# Nanobody variants against an SMI1/KNR4 family protein

The site on this SMI1/KNR4 family protein posed a mixed chemical problem. Acidic side chains, aromatic rings and small polar residues lay together across its strands and loops. A binder covering such a surface has to fit the nonpolar parts while compensating the polar groups for the water they lose. All structures here were computed, and each effect on binding was estimated from the modelled interface, not measured.

Target sequence: MNEHWMNEQLIGINCLQKNDGTIIIFNCFSYSTENKKQHFCVPVCDTTVESIEKYNDDIWTYFEKFSNEIIIDNKFKIYGGEGSMGNEGFIACVDLSDNLLWAIFLTDSNPFYKIEFENNQILAYSSNNLLYKINFSHPERIDIEYKEWS

Starting nanobody sequence: EVQLVESGGGLVQPGGSLRLSCAASGFTISEYAMSWVRQAPGKGLEWIGVILRSGNADYNPSLKSLVTISRDNSKNTLYLQMNSLRAEDTATYYCARRPHPLEGDSPFGMDIWGQGTTVTVSS

Residues were numbered sequentially along each chain, not by an antibody scheme. In the starting model, the binder's second complementarity-determining loop (CDR2) lay against target Tyr62, Glu64 and Ser84. The third (CDR3) met the target's stretch from Glu82 to Gly86 and a patch formed by Phe66, Pro111 and Tyr113.

1. The first round changed binder leucine 52 to isoleucine and arginine 98 to glutamate, and was predicted to be severely damaging. In the starting design, Leu52 of CDR2 had rested against target Tyr62 and Glu64. Arg98 of CDR3 had formed a salt bridge with target Glu82 and hydrogen bonds to the backbone of Ser84 and Met85. The variant could not be placed reliably on the target. Repulsion between the new glutamate and target Glu82 was a plausible cause, although the branched isoleucine may also have contributed.

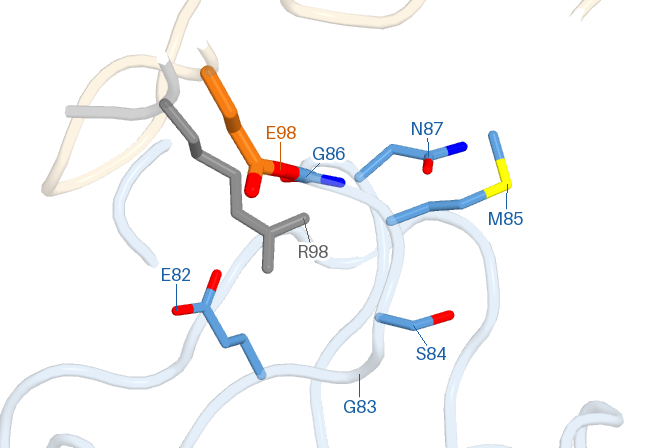
Arginine 98 to glutamate beside target Glu82 through Asn87, with the old side chain in gray, the new one in orange and target residues in blue. Throughout, dashed lines are the polar contacts of just the one model drawn; only those that persist from model to model count as bonds in the text.

2. Changing binder leucine 52 to histidine and arginine 98 to tyrosine was also predicted to be highly damaging. No dependable binding arrangement emerged, so the new contacts were unknown. Tyrosine could not supply arginine's positive charge to target Glu82, and histidine offered a more polar, rigid shape where leucine had met target Tyr62. Either could have mattered, and the starting sequence remained the best design so far.

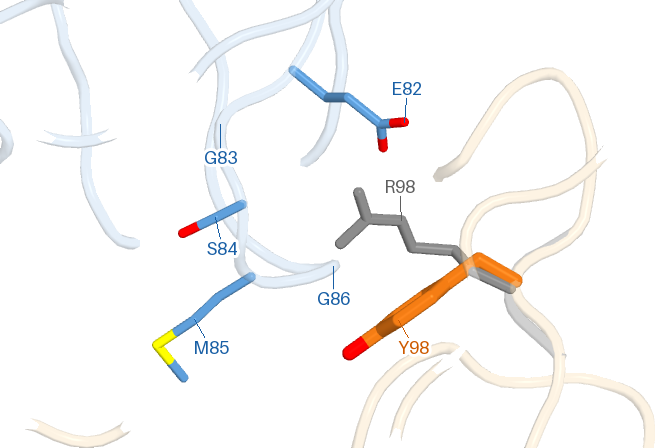
Arginine 98 to tyrosine, with the variant laid onto the earlier design's pose beside target Glu82 through Gly86.

3. A single CDR3 replacement, leucine 102 to proline, was predicted to be advantageous. Leucine had leaned on target Tyr113 alone, whereas proline nestled against Phe66, Pro111, Tyr113 and Ser127. Nearby, the backbone of binder Gly104 gained hydrogen bonds to target Ser127, and binder Asp105 settled against target Asn128. In exchange, binder Arg53 and Pro101 lost their packing with target Phe66, and Arg53 lost its bond to the backbone of target Lys65. Proline's ring probably suited the aromatic patch while shaping the loop around it. This variant became the best design so far.

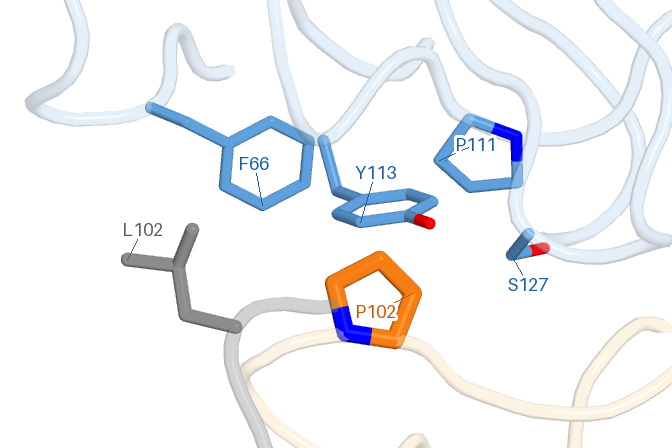
Leucine 102 to proline among target Phe66, Pro111, Tyr113 and Ser127, with the old binder laid onto the new pose.

4. Binder arginine 98 to serine came with glycine 104 to glutamine, and the pair was predicted to be very damaging. Arg98 had paired with target Glu82 and bonded to the backbone of Gly83 and Ser84, while Gly104 had held target Ser127 through its own backbone. The variant's position on the target was uncertain. Serine was presumably too short to stand in for arginine and lacked its charge, but the effect of glutamine could not be separated. Neither replacement was kept.

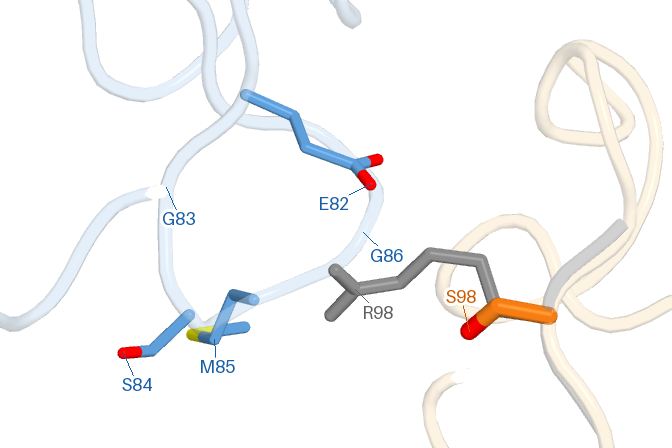
Arginine 98 to serine near target Glu82 through Gly86, with the variant superimposed on the earlier design's pose.

5. Glycine 109 to threonine, in CDR3, was predicted to be damaging. Glycine had only grazed target Gly86, and threonine made no lasting contact with the target. The losses appeared elsewhere in the loop: binder Pro102 no longer packed against target Tyr113 or Ser127, and the bond between the backbones of binder Gly104 and target Ser127 disappeared. This suggested that a branched side chain disturbed a loop shape that glycine allowed. Gly109 stayed.

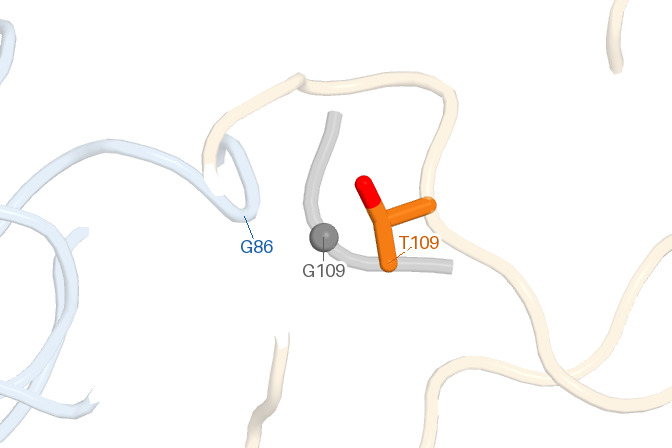
Glycine 109 to threonine, shown with target Gly86.

6. This round changed proline 99 to alanine and methionine 110 to leucine, both in CDR3, and the predicted effect was advantageous. Neither position had a steady contact with the target before or after, and binder Pro102 actually lost its packing against target Ser127. The contacts therefore did not explain the gain. A change in the loop's internal support was possible, but neither replacement could be credited alone. Both joined Pro102 in the best design so far.

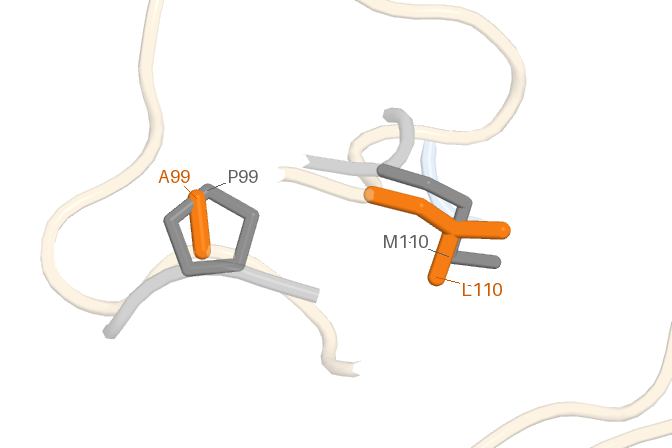
Proline 99 to alanine and methionine 110 to leucine, with no target residue close enough to be drawn.

7. On its own, binder arginine 98 to glutamine was predicted to be severely damaging. Arginine had supplied the salt bridge to target Glu82, hydrogen bonds to the backbone of Gly83 and Ser84, and packing against Gly86. With glutamine, no trustworthy complex was obtained. This round isolated the position and showed that a neutral hydrogen bond donor of this length was not enough in the model. Arginine's charge, reach and forked tip probably worked together, and it was retained.

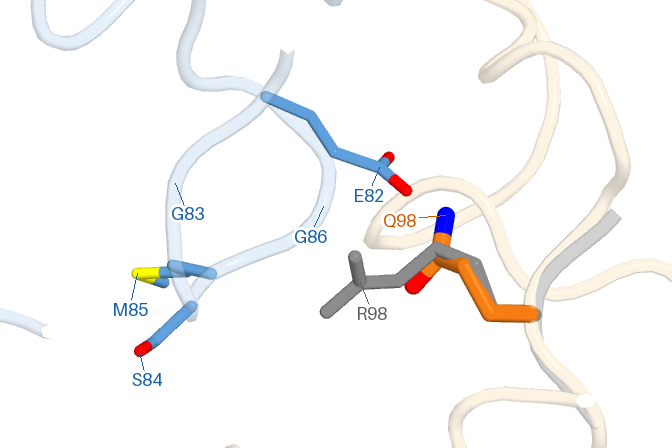
Arginine 98 to glutamine beside target Glu82 through Gly86, with the variant placed on the earlier design's pose.

8. Aspartate 58 to lysine in CDR2, together with glycine 109 to histidine in CDR3, was predicted to be strongly damaging. Binder Asp58 had hydrogen bonded to target Thr61, Ser84 and the backbone of Tyr62, while binder Gly109 had just brushed target Gly86. The variant had no reliable placement. Lysine could not accept hydrogen bonds as aspartate did, and histidine may have disturbed CDR3 as threonine seemed to. Both replacements were dropped.

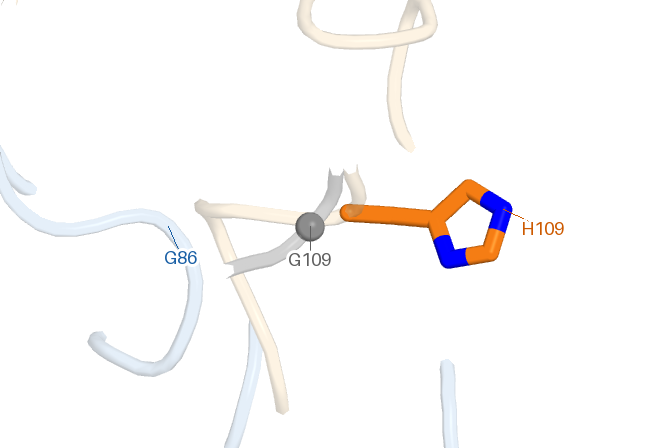
Glycine 109 to histidine near target Gly86, with the variant laid onto the earlier design's pose.

9. For alanine 57 to tryptophan, in CDR2, the predicted effect was damaging. The large ring made only the same glancing contact with target Tyr62 that alanine had. Binder Pro102 regained its packing against target Ser127, but binder Asp58 lost its packing against Tyr62. The added bulk apparently unsettled its neighbour without finding a useful surface of its own, and Ala57 was kept.

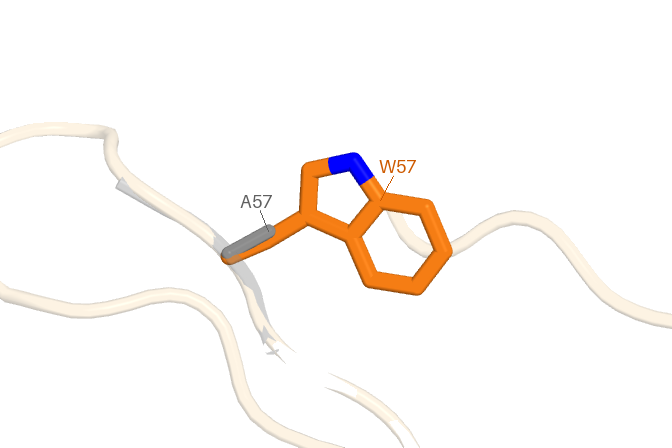
Alanine 57 to tryptophan, with no target residue near enough to be drawn.

10. Glutamate 103 to isoleucine and glycine 104 to proline, adjacent in CDR3, were together predicted to be advantageous. Glu103 had skimmed target Ser127, and isoleucine skimmed both Asn110 and Ser127. Proline gave up glycine's backbone bond to target Ser127 and lay lightly against Asn110, Ser127, Asn128 and Asn129, while binder Pro102 recovered its packing with Ser127. These modest contacts explained little. A stiffer loop or less negative charge near an acidic target might have helped. Both replacements were carried into the best design so far.

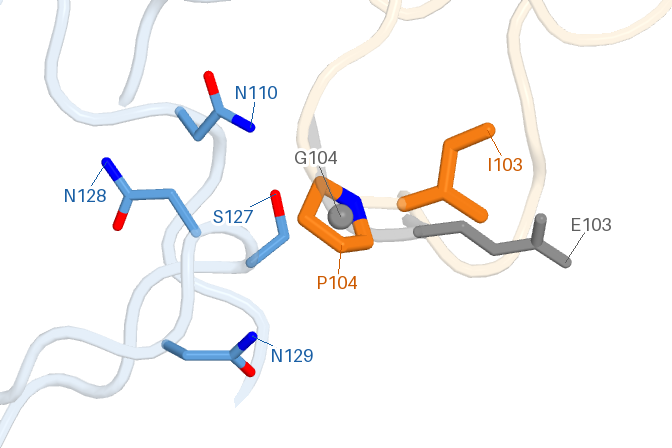
Glutamate 103 to isoleucine and glycine 104 to proline beside target Asn110, Ser127, Asn128 and Asn129.

11. In CDR2, leucine 52 to valine with serine 54 to valine was predicted to be highly damaging. The shorter Val52 still rested on target Glu64 but no longer on Tyr62. Val54 lost serine's backbone hydrogen bond to target Glu64 and made only faint contact with that residue and Glu8. Bonds from binder Asn56 to target Glu8 and from binder Arg98 to the backbone of target Gly83 also vanished. The pair seemed to loosen the fit beyond its own positions and was discarded.

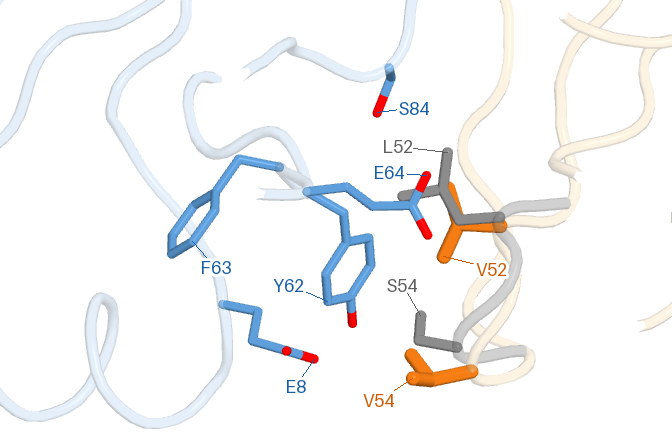
Leucine 52 to valine and serine 54 to valine among target Glu8, Tyr62, Phe63, Glu64 and Ser84.

12. Binder arginine 53 to tyrosine and proline 104 to glutamate were predicted to be very damaging in combination. Tyr53 in CDR2 preserved the backbone hydrogen bond and packing with target Glu64, but the salt bridge was gone. Glu104 turned proline's light contacts into packing against target Asn128 and a hydrogen bond to Asn129. Those gains may have been outweighed by the lost ion pair, a more flexible CDR3 or a more negative binder. The best design so far was unchanged.

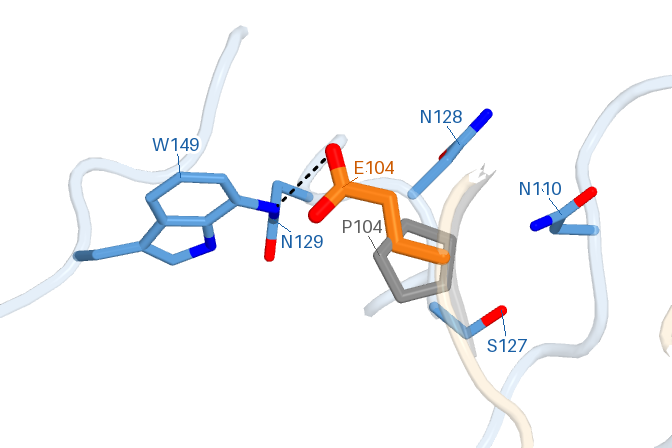
Proline 104 to glutamate with target Asn110, Ser127, Asn128, Asn129 and Trp149.

13. The next round changed binder leucine 52 to arginine and isoleucine 103 to leucine, with a severely damaging predicted effect. Arg52 formed salt bridges with target Glu64 and Glu82 and lay against Tyr62 and Phe63. However, binder Arg53 and Ser54 lost their backbone hydrogen bonds to target Glu64, and Arg53 lost its packing there. Leu103 kept isoleucine's slight contacts with target Asn110 and Ser127. The likelier explanation was that the long arginine displaced its neighbours, though it was not tested alone. Neither change was adopted.

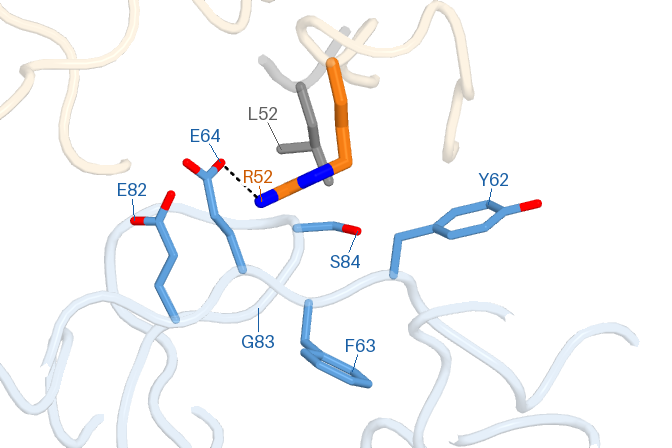
Leucine 52 to arginine among target Tyr62, Phe63, Glu64, Glu82, Gly83 and Ser84.

14. Replacements of binder leucine 52 to tyrosine and serine 54 to lysine were predicted to be strongly damaging. Tyr52 kept leucine's packing partners, added target Ser84, and bonded to the backbone of target Tyr62, Gly83 and Ser84. Lys54 exchanged the backbone bond to target Glu64 for a salt bridge with Glu8. Meanwhile, binder Asn56 lost its hold on target Glu8 and Tyr62, and binder Arg53 stopped packing against Glu64. The larger side chains appeared to gain contacts at the expense of the rest of CDR2, and were not kept.

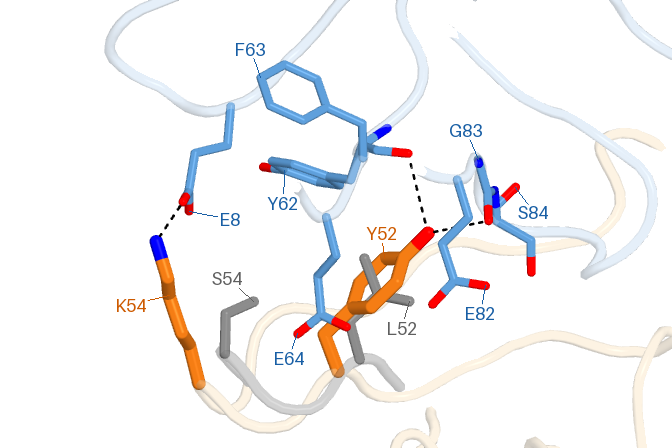
Leucine 52 to tyrosine and serine 54 to lysine near target Glu8, Tyr62 through Glu64, and Glu82 through Ser84.

15. Binder aspartate 58 to methionine, paired with proline 104 to serine, was predicted to be highly damaging. Methionine lay against target Thr61, Tyr62 and Ser84 but made none of aspartate's hydrogen bonds to them. Ser104 packed against target Asn128, and binder Ser54 lost its backbone bond to target Glu64. Covering polar groups without bonding to them was probably costly, and the loss of proline's rigidity may have added to the cost. Asp58 and Pro104 remained in the binder.

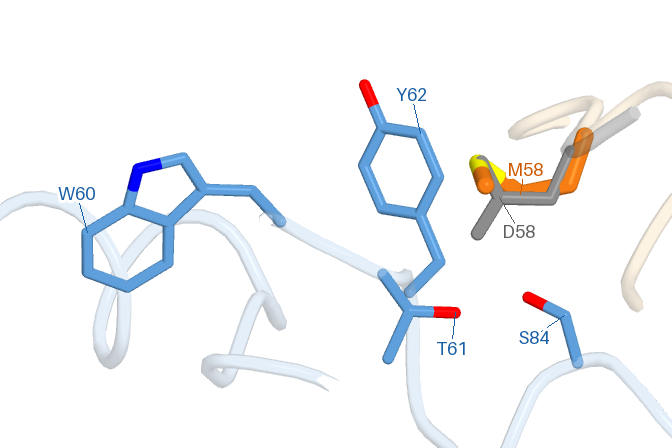
Aspartate 58 to methionine beside target Trp60, Thr61, Tyr62 and Ser84.

16. Valine 50 to glutamine, alone in CDR2, was predicted to be severely damaging. Valine had sat against target Ser84, whereas glutamine only grazed Gly83, Ser84 and Met85. Binder Asp58 lost its hydrogen bonds to target Thr61 and the backbone of Tyr62, and binder Ser54 lost its backbone bond to target Glu64. A compact nonpolar side chain here apparently let the surrounding polar contacts line up. Val50 was retained.

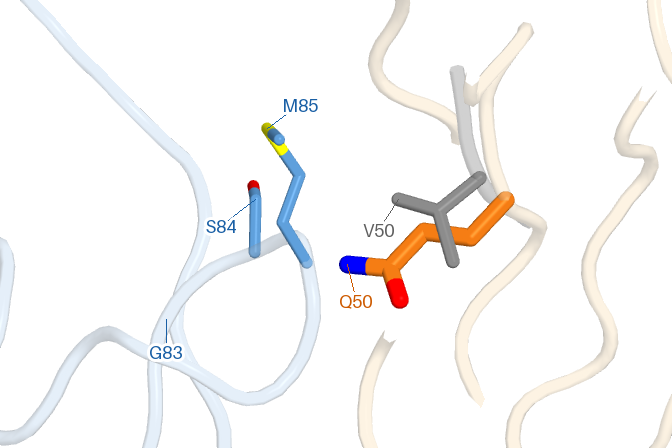
Valine 50 to glutamine next to target Gly83, Ser84 and Met85.

The best design overall came from round 10 and was predicted to be far better than the start. It carried proline 99 to alanine, leucine 102 to proline, glutamate 103 to isoleucine, glycine 104 to proline and methionine 110 to leucine, all in CDR3, and its interface was modelled with confidence.

Final nanobody sequence: EVQLVESGGGLVQPGGSLRLSCAASGFTISEYAMSWVRQAPGKGLEWIGVILRSGNADYNPSLKSLVTISRDNSKNTLYLQMNSLRAEDTATYYCARRAHPPIPDSPFGLDIWGQGTTVTVSS

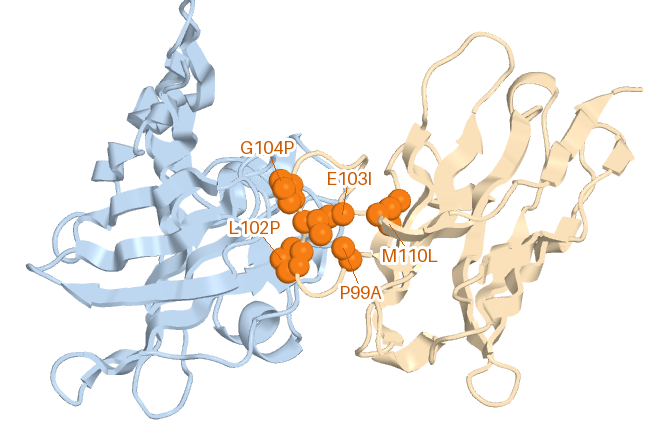
The whole final complex, with the target in pale blue, the binder in pale orange and the side chains that differ from the start as orange spheres.

The predictions favored a binder with arginine at 98, facing target Glu82 and the adjoining backbone, and a compact valine at 50 against target Ser84. They also favored leucine at 52 against target Tyr62, arginine at 53 and serine at 54 around target Glu64, and a hydrogen bond acceptor, aspartate, at 58 near target Thr61 and Ser84, although these preferences rested on paired replacements. Other contacts in the final model went untested: binder Trp47 and Phe108 with target Met85, binder Asn56 with target Glu8, binder His100 with target Phe66, and binder Lys64 with the target's own Asp58.

In CDR3, the models preferred proline at 102 against the target's aromatic patch and glycine at 109, along with the pairs Ala99 with Leu110 and Ile103 with Pro104. They disfavored every variant that removed Arg98 or put a bulkier side chain into CDR2. New salt bridges and hydrogen bonds were not predicted to pay when they came with the loss of existing contacts around target Glu64.